Biochemist: The target is the UPF0102 protein GBA63_10065 from Rubrobacteraceae, possibly one domain of it: MPGPPPELRRGLGLNNRPSGKRGERLARRFLEERGYTVVDQNYRTRHGELDLVASKDGTLVVVEVKLRRGTGFGDPLEAITLRKQRTIRAITEEYLLEKSPTFHTLRFDAIGILARSDGVRISHVTDAF

The starting nanobody is: QVQLQESGGGLVQPGGSLRLSCAASGTISGLKFMGWYRQAPGKERELVASIDLLDRTYYAESVEGRFTISRDNVKNTLYLQMNSLKPEDTAMYYCRDKLYGSWGQGTQVTVSS

Predicted structure:
């Protein structure tokens, strides 16, 4: 006999939606609502990736997005290690060489998203590193 | 890792010229994304000029036509040629590595009769 219909075996995450993609969509919307233009996302190299690249008023902003699921209260943003910071800067150099975007100032931000059953909290730290 | 040292500031009369230098040392692979900033007393620090790895330049409107940014990657030195100086150009001038965030210690430029 056939087991349950195949559609019943599809997980609730059938969109293969790891929370990372949802976090990036939330962060993108958050930035766009605040006047940023997202010019790139998920820029990948063999050494890693940049989550979001945004622009506002001549500032090019590389944004690291951190999504956590809540187990209590607290700041949704966690520290970015010095090693990760160096990696992001190195990937950013590759990005600038490849894309040659126009900008006056370069900034590195972090967006932390704490996802809880009753909603999300978003923190945006400019010049995070 | 990257250390930046500005020099070449001083006191000049209106209409005069100065050339600022920024020597870079430490672990650096060239002066790829550099800028000059200035800060007048009680004001926020502002970008004056920048240069990228493709030699594309940007100048703040207040200095366009009077200032010229350049670099010498053999000497690891960034320059700012400042002509037709005005009293409102009086400020502490800083160079910055825009990619790695390093700042120099600054050099004072005072334009006064």
């Amino acid at each position: 006999m056939p087991g349950p219909p195949p559609e019943l075996r599809r997980g609730l995450g059938l969109n293969n939606r790891p929370s990372g993609k949802r976090g990036e969509r939330l962060a993108r919307r958050f930035l766009e609502e605040r006047g940023y233009t997202v010019v790139d996302q998920n820029y990948r190299t063999r050494h890693g990736e940049l989550d979001l690249v945004a622009s506002k008023d001549g500032t090019l902003v590389v944004v690291e997005v951190k999504l956590r699921r809540g187990t209590g209260f607290g700041d949704p943003l966690e520290a970015i290690t010095l090693r990760k910071q160096r990696t992001i800067r190195a990937i950013t150099e590759e990005y600038l060489l490849e894309k040659s975007p126009t900008f006056h100032t370069l900034r590195f931000d972090a967006i932390g998203i704490l996802a809880r059953s009753d909603g999300v909290r978003i923190s945006h730290v400019t010049d995070a590193f | 890792q990257v250390q930046l040292q500005e020099s070449g500031g001083g006191l000049v009369q209106p209409g005069g010229s100065l050339r600022l230098s920024c020597a870079a040392s430490g672990t650096i692979s060239g002066l790829k994304f550099m800028g000059w900033y200035r800060q007048a007393p009680g004001k926020e620090r502002e970008l004056v000029a920048s240069i990228d790895l493709l030699d594309r330049t940007y100048y703040a409107e207040s200095v366009e036509g009077r200032f010229t940014i350049s670099r010498d990657n053999v000497k690891n030195t960034l320059y700012l040629q400042m002509n037709s100086l005005k009293p409102e150009d009086t400020a502490m001038y800083y160079c910055r590595d825009k990619l790695y965030g390093s700042w120099g210690q600054g050099t004072q430029v005072t334009v006064s009769s």

Where do they meet?

Structural biologist: At a target helix bearing Arg89, Thr92, Glu93, Leu96 and Leu97, and the loop and strand from Ser100 to Phe108. Numbering is sequential along each chain, not an antibody scheme. All structures and binding effects here are computed, not measured.

Biochemist: What does Tyr58Phe do in the binder's CDR2?

Structural biologist: It underperforms the starting sequence in silico. Tyr58 packs against target His104, and the variant cannot be placed reliably. Only a hydroxyl is removed, so the contacts offer no clear explanation.

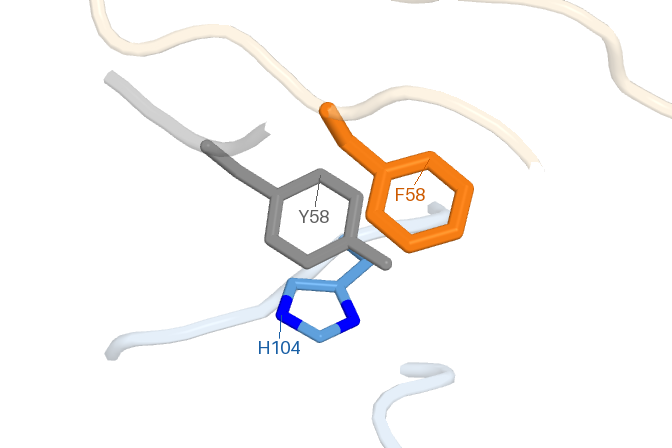
Tyr58Phe beside target His104, with the old side chain gray, the new one orange and target residues blue. Throughout, dashed lines are the polar contacts of just the one model drawn; a bond that most other predictions lack is treated as absent in the text.

Biochemist: And Arg56Ser, in the same loop?

Structural biologist: The predicted effect is negative, and the binding mode becomes uncertain. Arg56 rests on target Ser100 and hydrogen-bonds to the backbone of Ser100 and Pro101. Serine is probably too short to reach them.

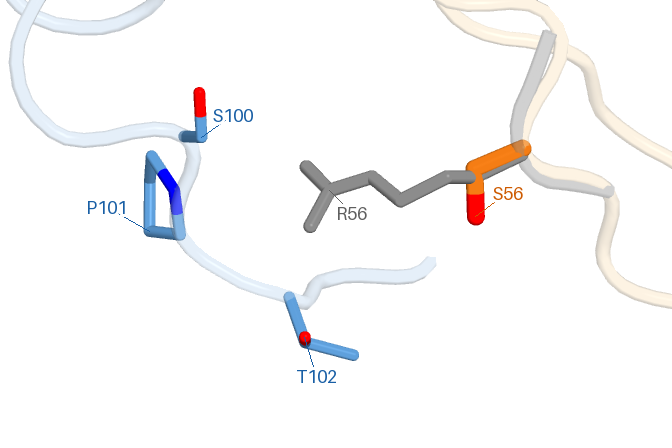
Arg56Ser, overlaid on the earlier design's pose, near target Ser100, Pro101 and Thr102.

Biochemist: What about Ser29Gly in CDR1 with Tyr100Lys in CDR3?

Structural biologist: The pair scores far below the parent sequence, with no dependable pose. Ser29 only grazes target Glu93, while Tyr100 hydrogen-bonds to it and packs against Arg89. Lysine might be repelled by that arginine, but either mutation could be responsible.

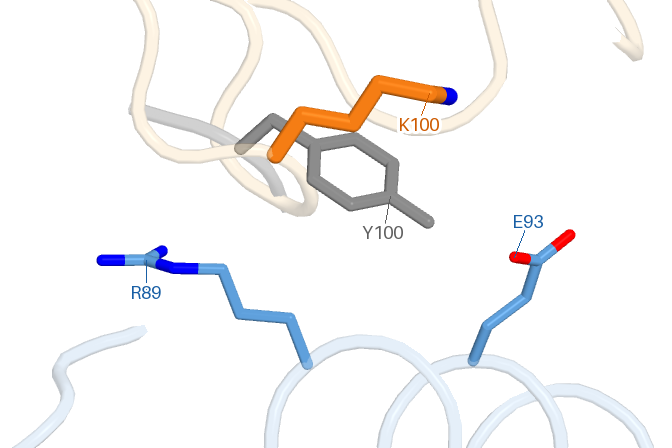
Tyr100Lys beside target Arg89 and Glu93.

Biochemist: How does Lys98Leu fare in CDR3?

Structural biologist: It is predicted to bind far better and becomes the parent sequence. Lysine's hydrogen bond to the backbone of target His104 gives way to light contacts with His104, Thr105, Leu106 and Phe108. The binder's framework Tyr37 also gains a hydrogen bond to Thr105. Burying a charge is costly, so this partly hydrophobic patch may suit leucine better.

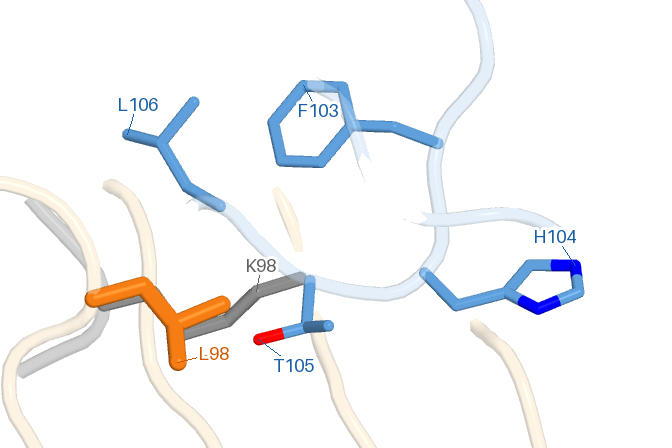
Lys98Leu near target Phe103, His104, Thr105 and Leu106.

Biochemist: What happens on adding Asp52Gln in CDR2 and Tyr100His?

Structural biologist: They outperform the parent sequence in silico, and both are kept. Asp52 has no stable contact, whereas the longer, neutral glutamine packs against target Phe103 and hydrogen-bonds to its backbone. His100 merely brushes Arg89, giving up tyrosine's bond to Glu93, and binder Arg56 loses its bond to target Ser100. Glutamine plausibly outweighs those losses, though this step cannot separate the mutations.

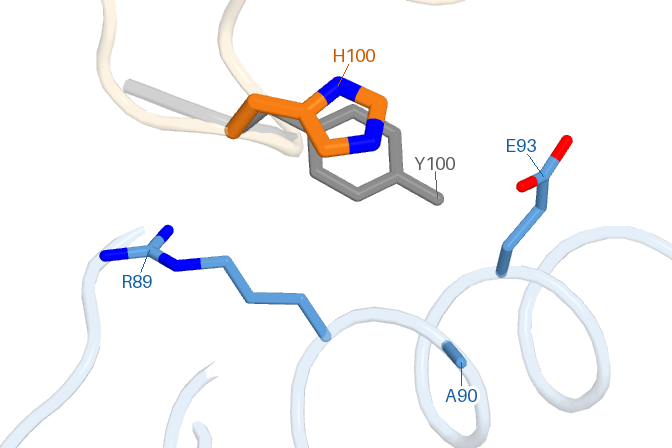
Tyr100His near target Arg89, Ala90 and Glu93.

Biochemist: Does Asp55Gly in CDR2 matter?

Structural biologist: It is predicted to be neutral, so the parent sequence stays. Neither residue contacts the target consistently. Binder Leu53 stops packing against target Leu97, at no apparent cost.

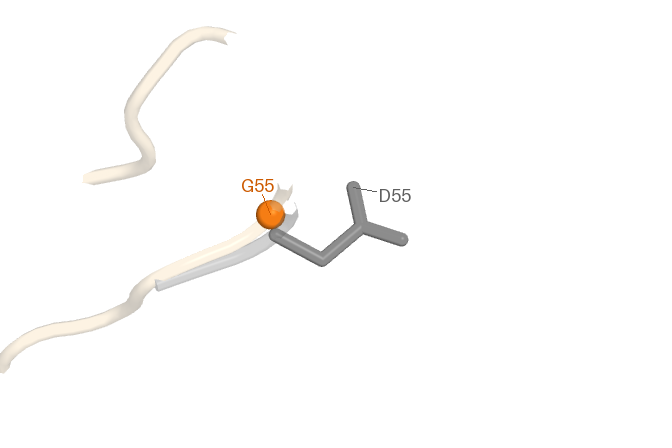
Asp55Gly, with no target residue close enough to draw.

Biochemist: And Ser50Asn, also in CDR2?

Structural biologist: It is predicted to bind far worse. Both residues hydrogen-bond to the backbone of target His104, but framework Leu47 loses its packing against target Thr105. The bulkier asparagine may crowd a snug spot.

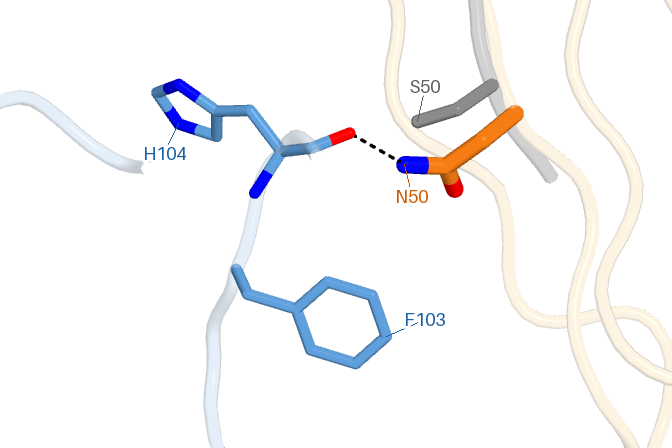
Ser50Asn beside target Phe103 and His104.

Biochemist: What comes of His100Gln with Gly101Trp in CDR3?

Structural biologist: That scores below the parent sequence. Glutamine, like histidine, just skims target Arg89. Tryptophan trades glycine's faint contact with Arg89 for packing against target Phe129. These contacts do not account for the decline.

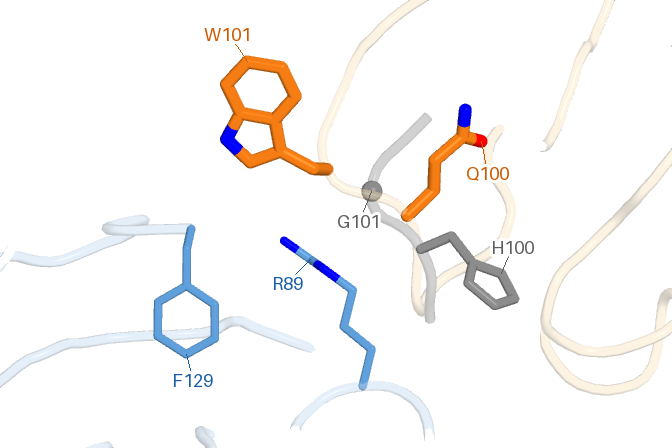
Gly101Trp and His100Gln near target Arg89 and Phe129.

Biochemist: And Tyr58Asp with His100Leu?

Structural biologist: The predicted effect is strongly negative. Yet aspartate still packs against target His104, and leucine keeps the light touch on Arg89. Perhaps the carboxylate is costly to shield from water, but its effect is not isolated.

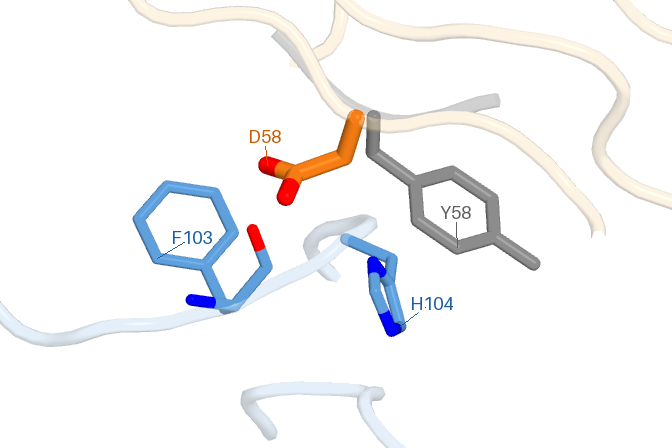
Tyr58Asp near target Phe103 and His104.

Biochemist: What if Tyr58Thr accompanies His100Tyr?

Structural biologist: The combination underperforms in silico. Threonine keeps the contact with target His104, and the restored Tyr100 again packs against Arg89 and hydrogen-bonds to Glu93. Recovering those interactions is not enough to put this pair ahead.

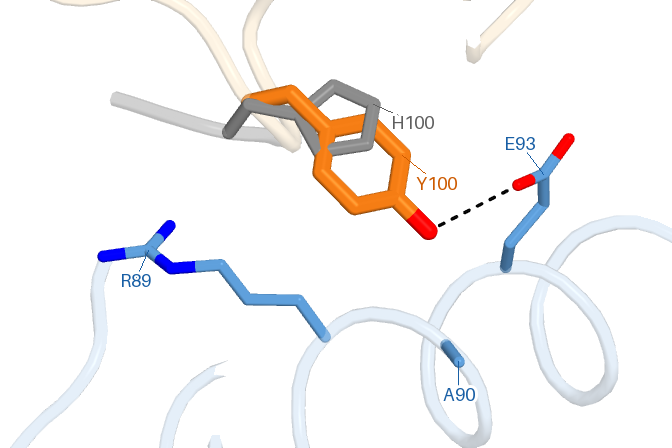
His100Tyr near target Arg89, Ala90 and Glu93.

Biochemist: How about Phe33Arg in CDR1 with Leu99Ser in CDR3?

Structural biologist: Together they are predicted to be highly deleterious, and no trustworthy pose emerges. Phe33 packs against target Leu96 and Phe103. Leu99 lies against Thr92 and Glu93, its backbone hydrogen-bonded to Arg89. Replacing both with polar residues probably removes important hydrophobic packing.

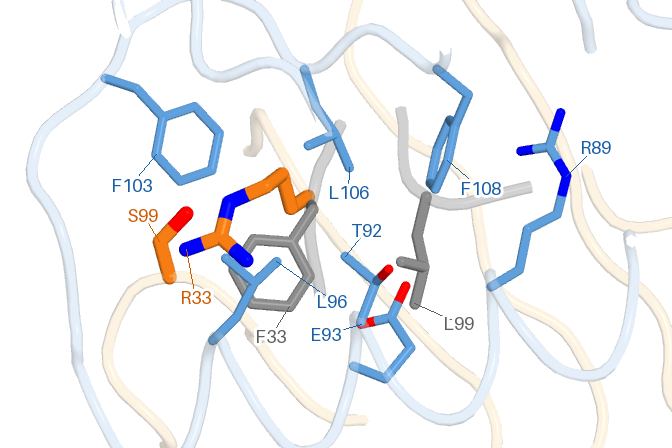
Phe33Arg and Leu99Ser among target Arg89, Thr92, Glu93, Leu96, Phe103, Leu106 and Phe108.

Biochemist: What does Tyr58Gly with Leu98Ala give?

Structural biologist: A design scoring far below the parent sequence. Glycine hardly reaches target His104, though binder Ser50 now packs against it. Ala98 contacts target Leu106, as Leu98 does in this parent. Shrinking both side chains may leave gaps, and glycine may loosen the binder's backbone.

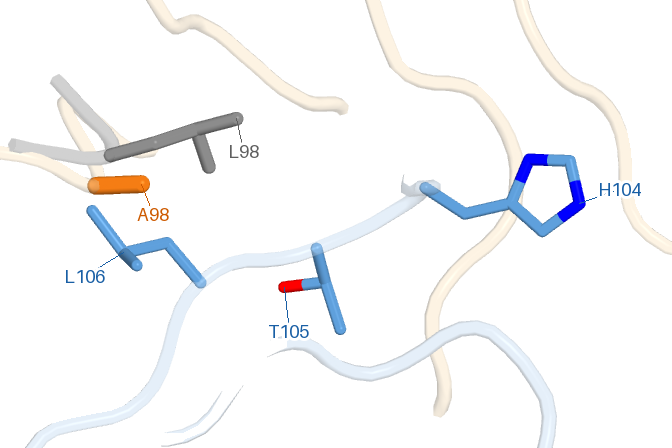
Leu98Ala near target His104, Thr105 and Leu106.

Biochemist: And Tyr58Leu with Leu99Tyr?

Structural biologist: That variant is predicted to bind much worse, and its placement is uncertain. Tyrosine may be too large for Leu99's seat against target Thr92 and Glu93, although replacing the ring beside His104 could also contribute.

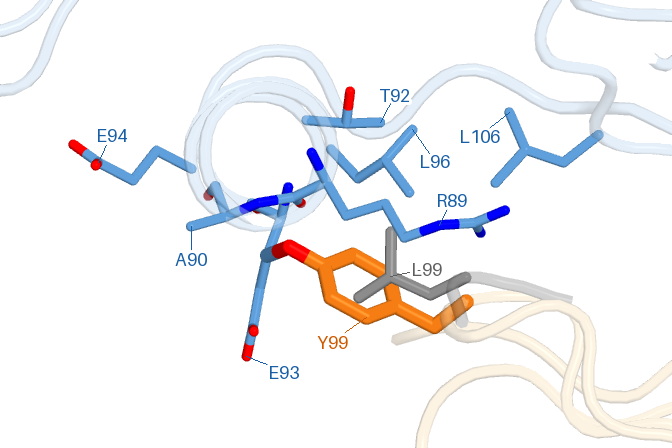
Leu99Tyr among target Arg89, Ala90, Thr92, Glu93, Glu94, Leu96 and Leu106.

Biochemist: What about Phe33Trp with Leu54Asn in CDR2?

Structural biologist: They are predicted to be beneficial, and both join the parent sequence. Tryptophan keeps phenylalanine's contacts with target Leu96 and Phe103 and adds Glu93 and Leu97, while binder Leu53 lets go of Leu97. Binder Gln52 gains a hydrogen bond to the backbone of target Pro101. Position 54 has no lasting contact before or after, so the broader ring is the likelier cause, though it is not tested alone.

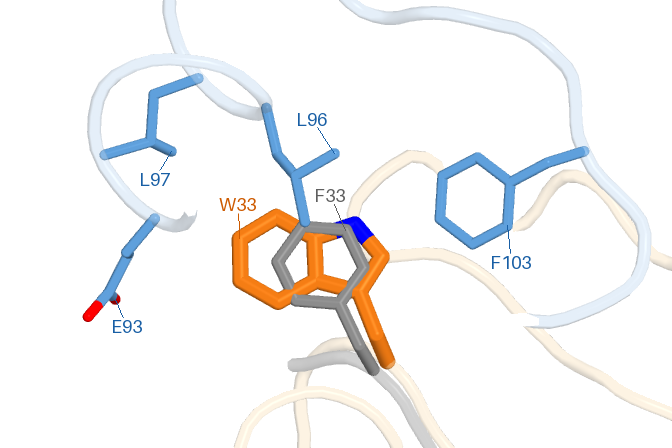
Phe33Trp against target Glu93, Leu96, Leu97 and Phe103.

Biochemist: And Tyr58Ala with Gly101Asn?

Structural biologist: The pair scores about level with the parent sequence, which is retained. Alanine still packs against target His104, and asparagine adds a faint contact with Phe129 to glycine's with Arg89. Binder Arg96 gains hydrogen bonds to target Thr105 and the backbone of Leu106. These may offset a loss, or this parent may not need the ring at 58.

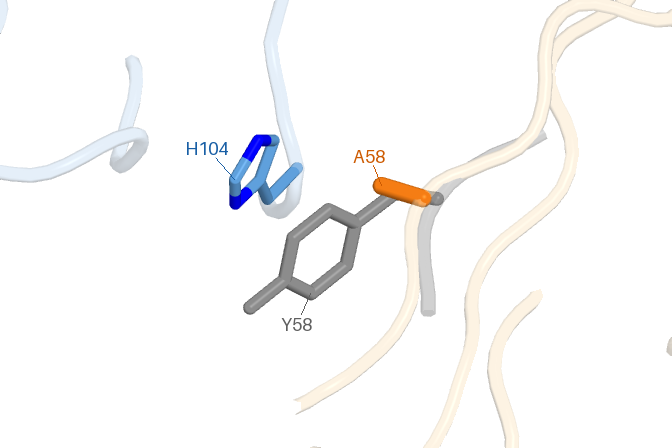
Tyr58Ala beside target His104.

Biochemist: Which design is best overall?

Structural biologist: The one carrying Phe33Trp, Asp52Gln, Leu54Asn, Lys98Leu and Tyr100His. It far outperforms the start in silico, with a confidently modelled interface: QVQLQESGGGLVQPGGSLRLSCAASGTISGLKWMGWYRQAPGKERELVASIQLNDRTYYAESVEGRFTISRDNVKNTLYLQMNSLKPEDTAMYYCRDLLHGSWGQGTQVTVSS

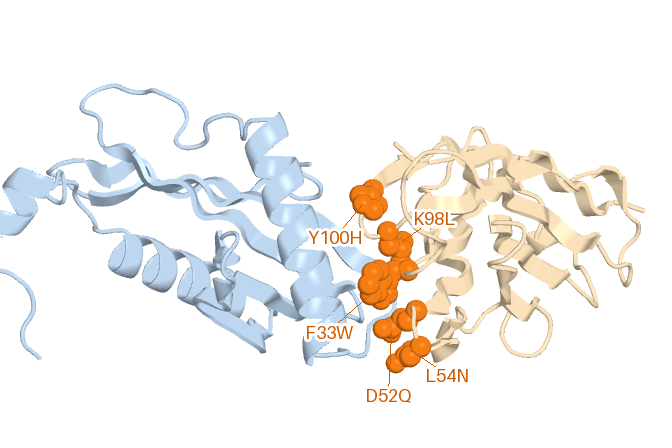
The final complex, with the target pale blue, the binder pale orange and side chains that differ from the start as orange spheres.

Biochemist: So what does this target want from a binder?

Structural biologist: The predictions favor hydrophobic packing bordered by hydrogen bonds to the target's backbone. The packing comes from a large aromatic at binder position 33 over target Leu96, Leu97 and Phe103, leucine at 99 against the helix, and leucine at 98 near Leu106, the clearest single gain.

In the binder's CDR2, they favor a small serine at 50 bonding to target His104, glutamine at 52 reaching Pro101 and Phe103, and a long arginine at 56, which ends up bonded to Thr102. Binder Lys32 forms a salt bridge with target Glu93, while Tyr37 and Leu47 meet Thr105, though none of the three is varied. Tyr58 is the safest choice beside target His104, with alanine tolerated in one pairing. Binder positions 54 and 55 appear more forgiving.

The predictions argue against lysine at 98, extra bulk at 50, a short side chain at 56 and, less certainly because the mutations come in pairs, a charge at 33, lysine at 100 or replacing Leu99.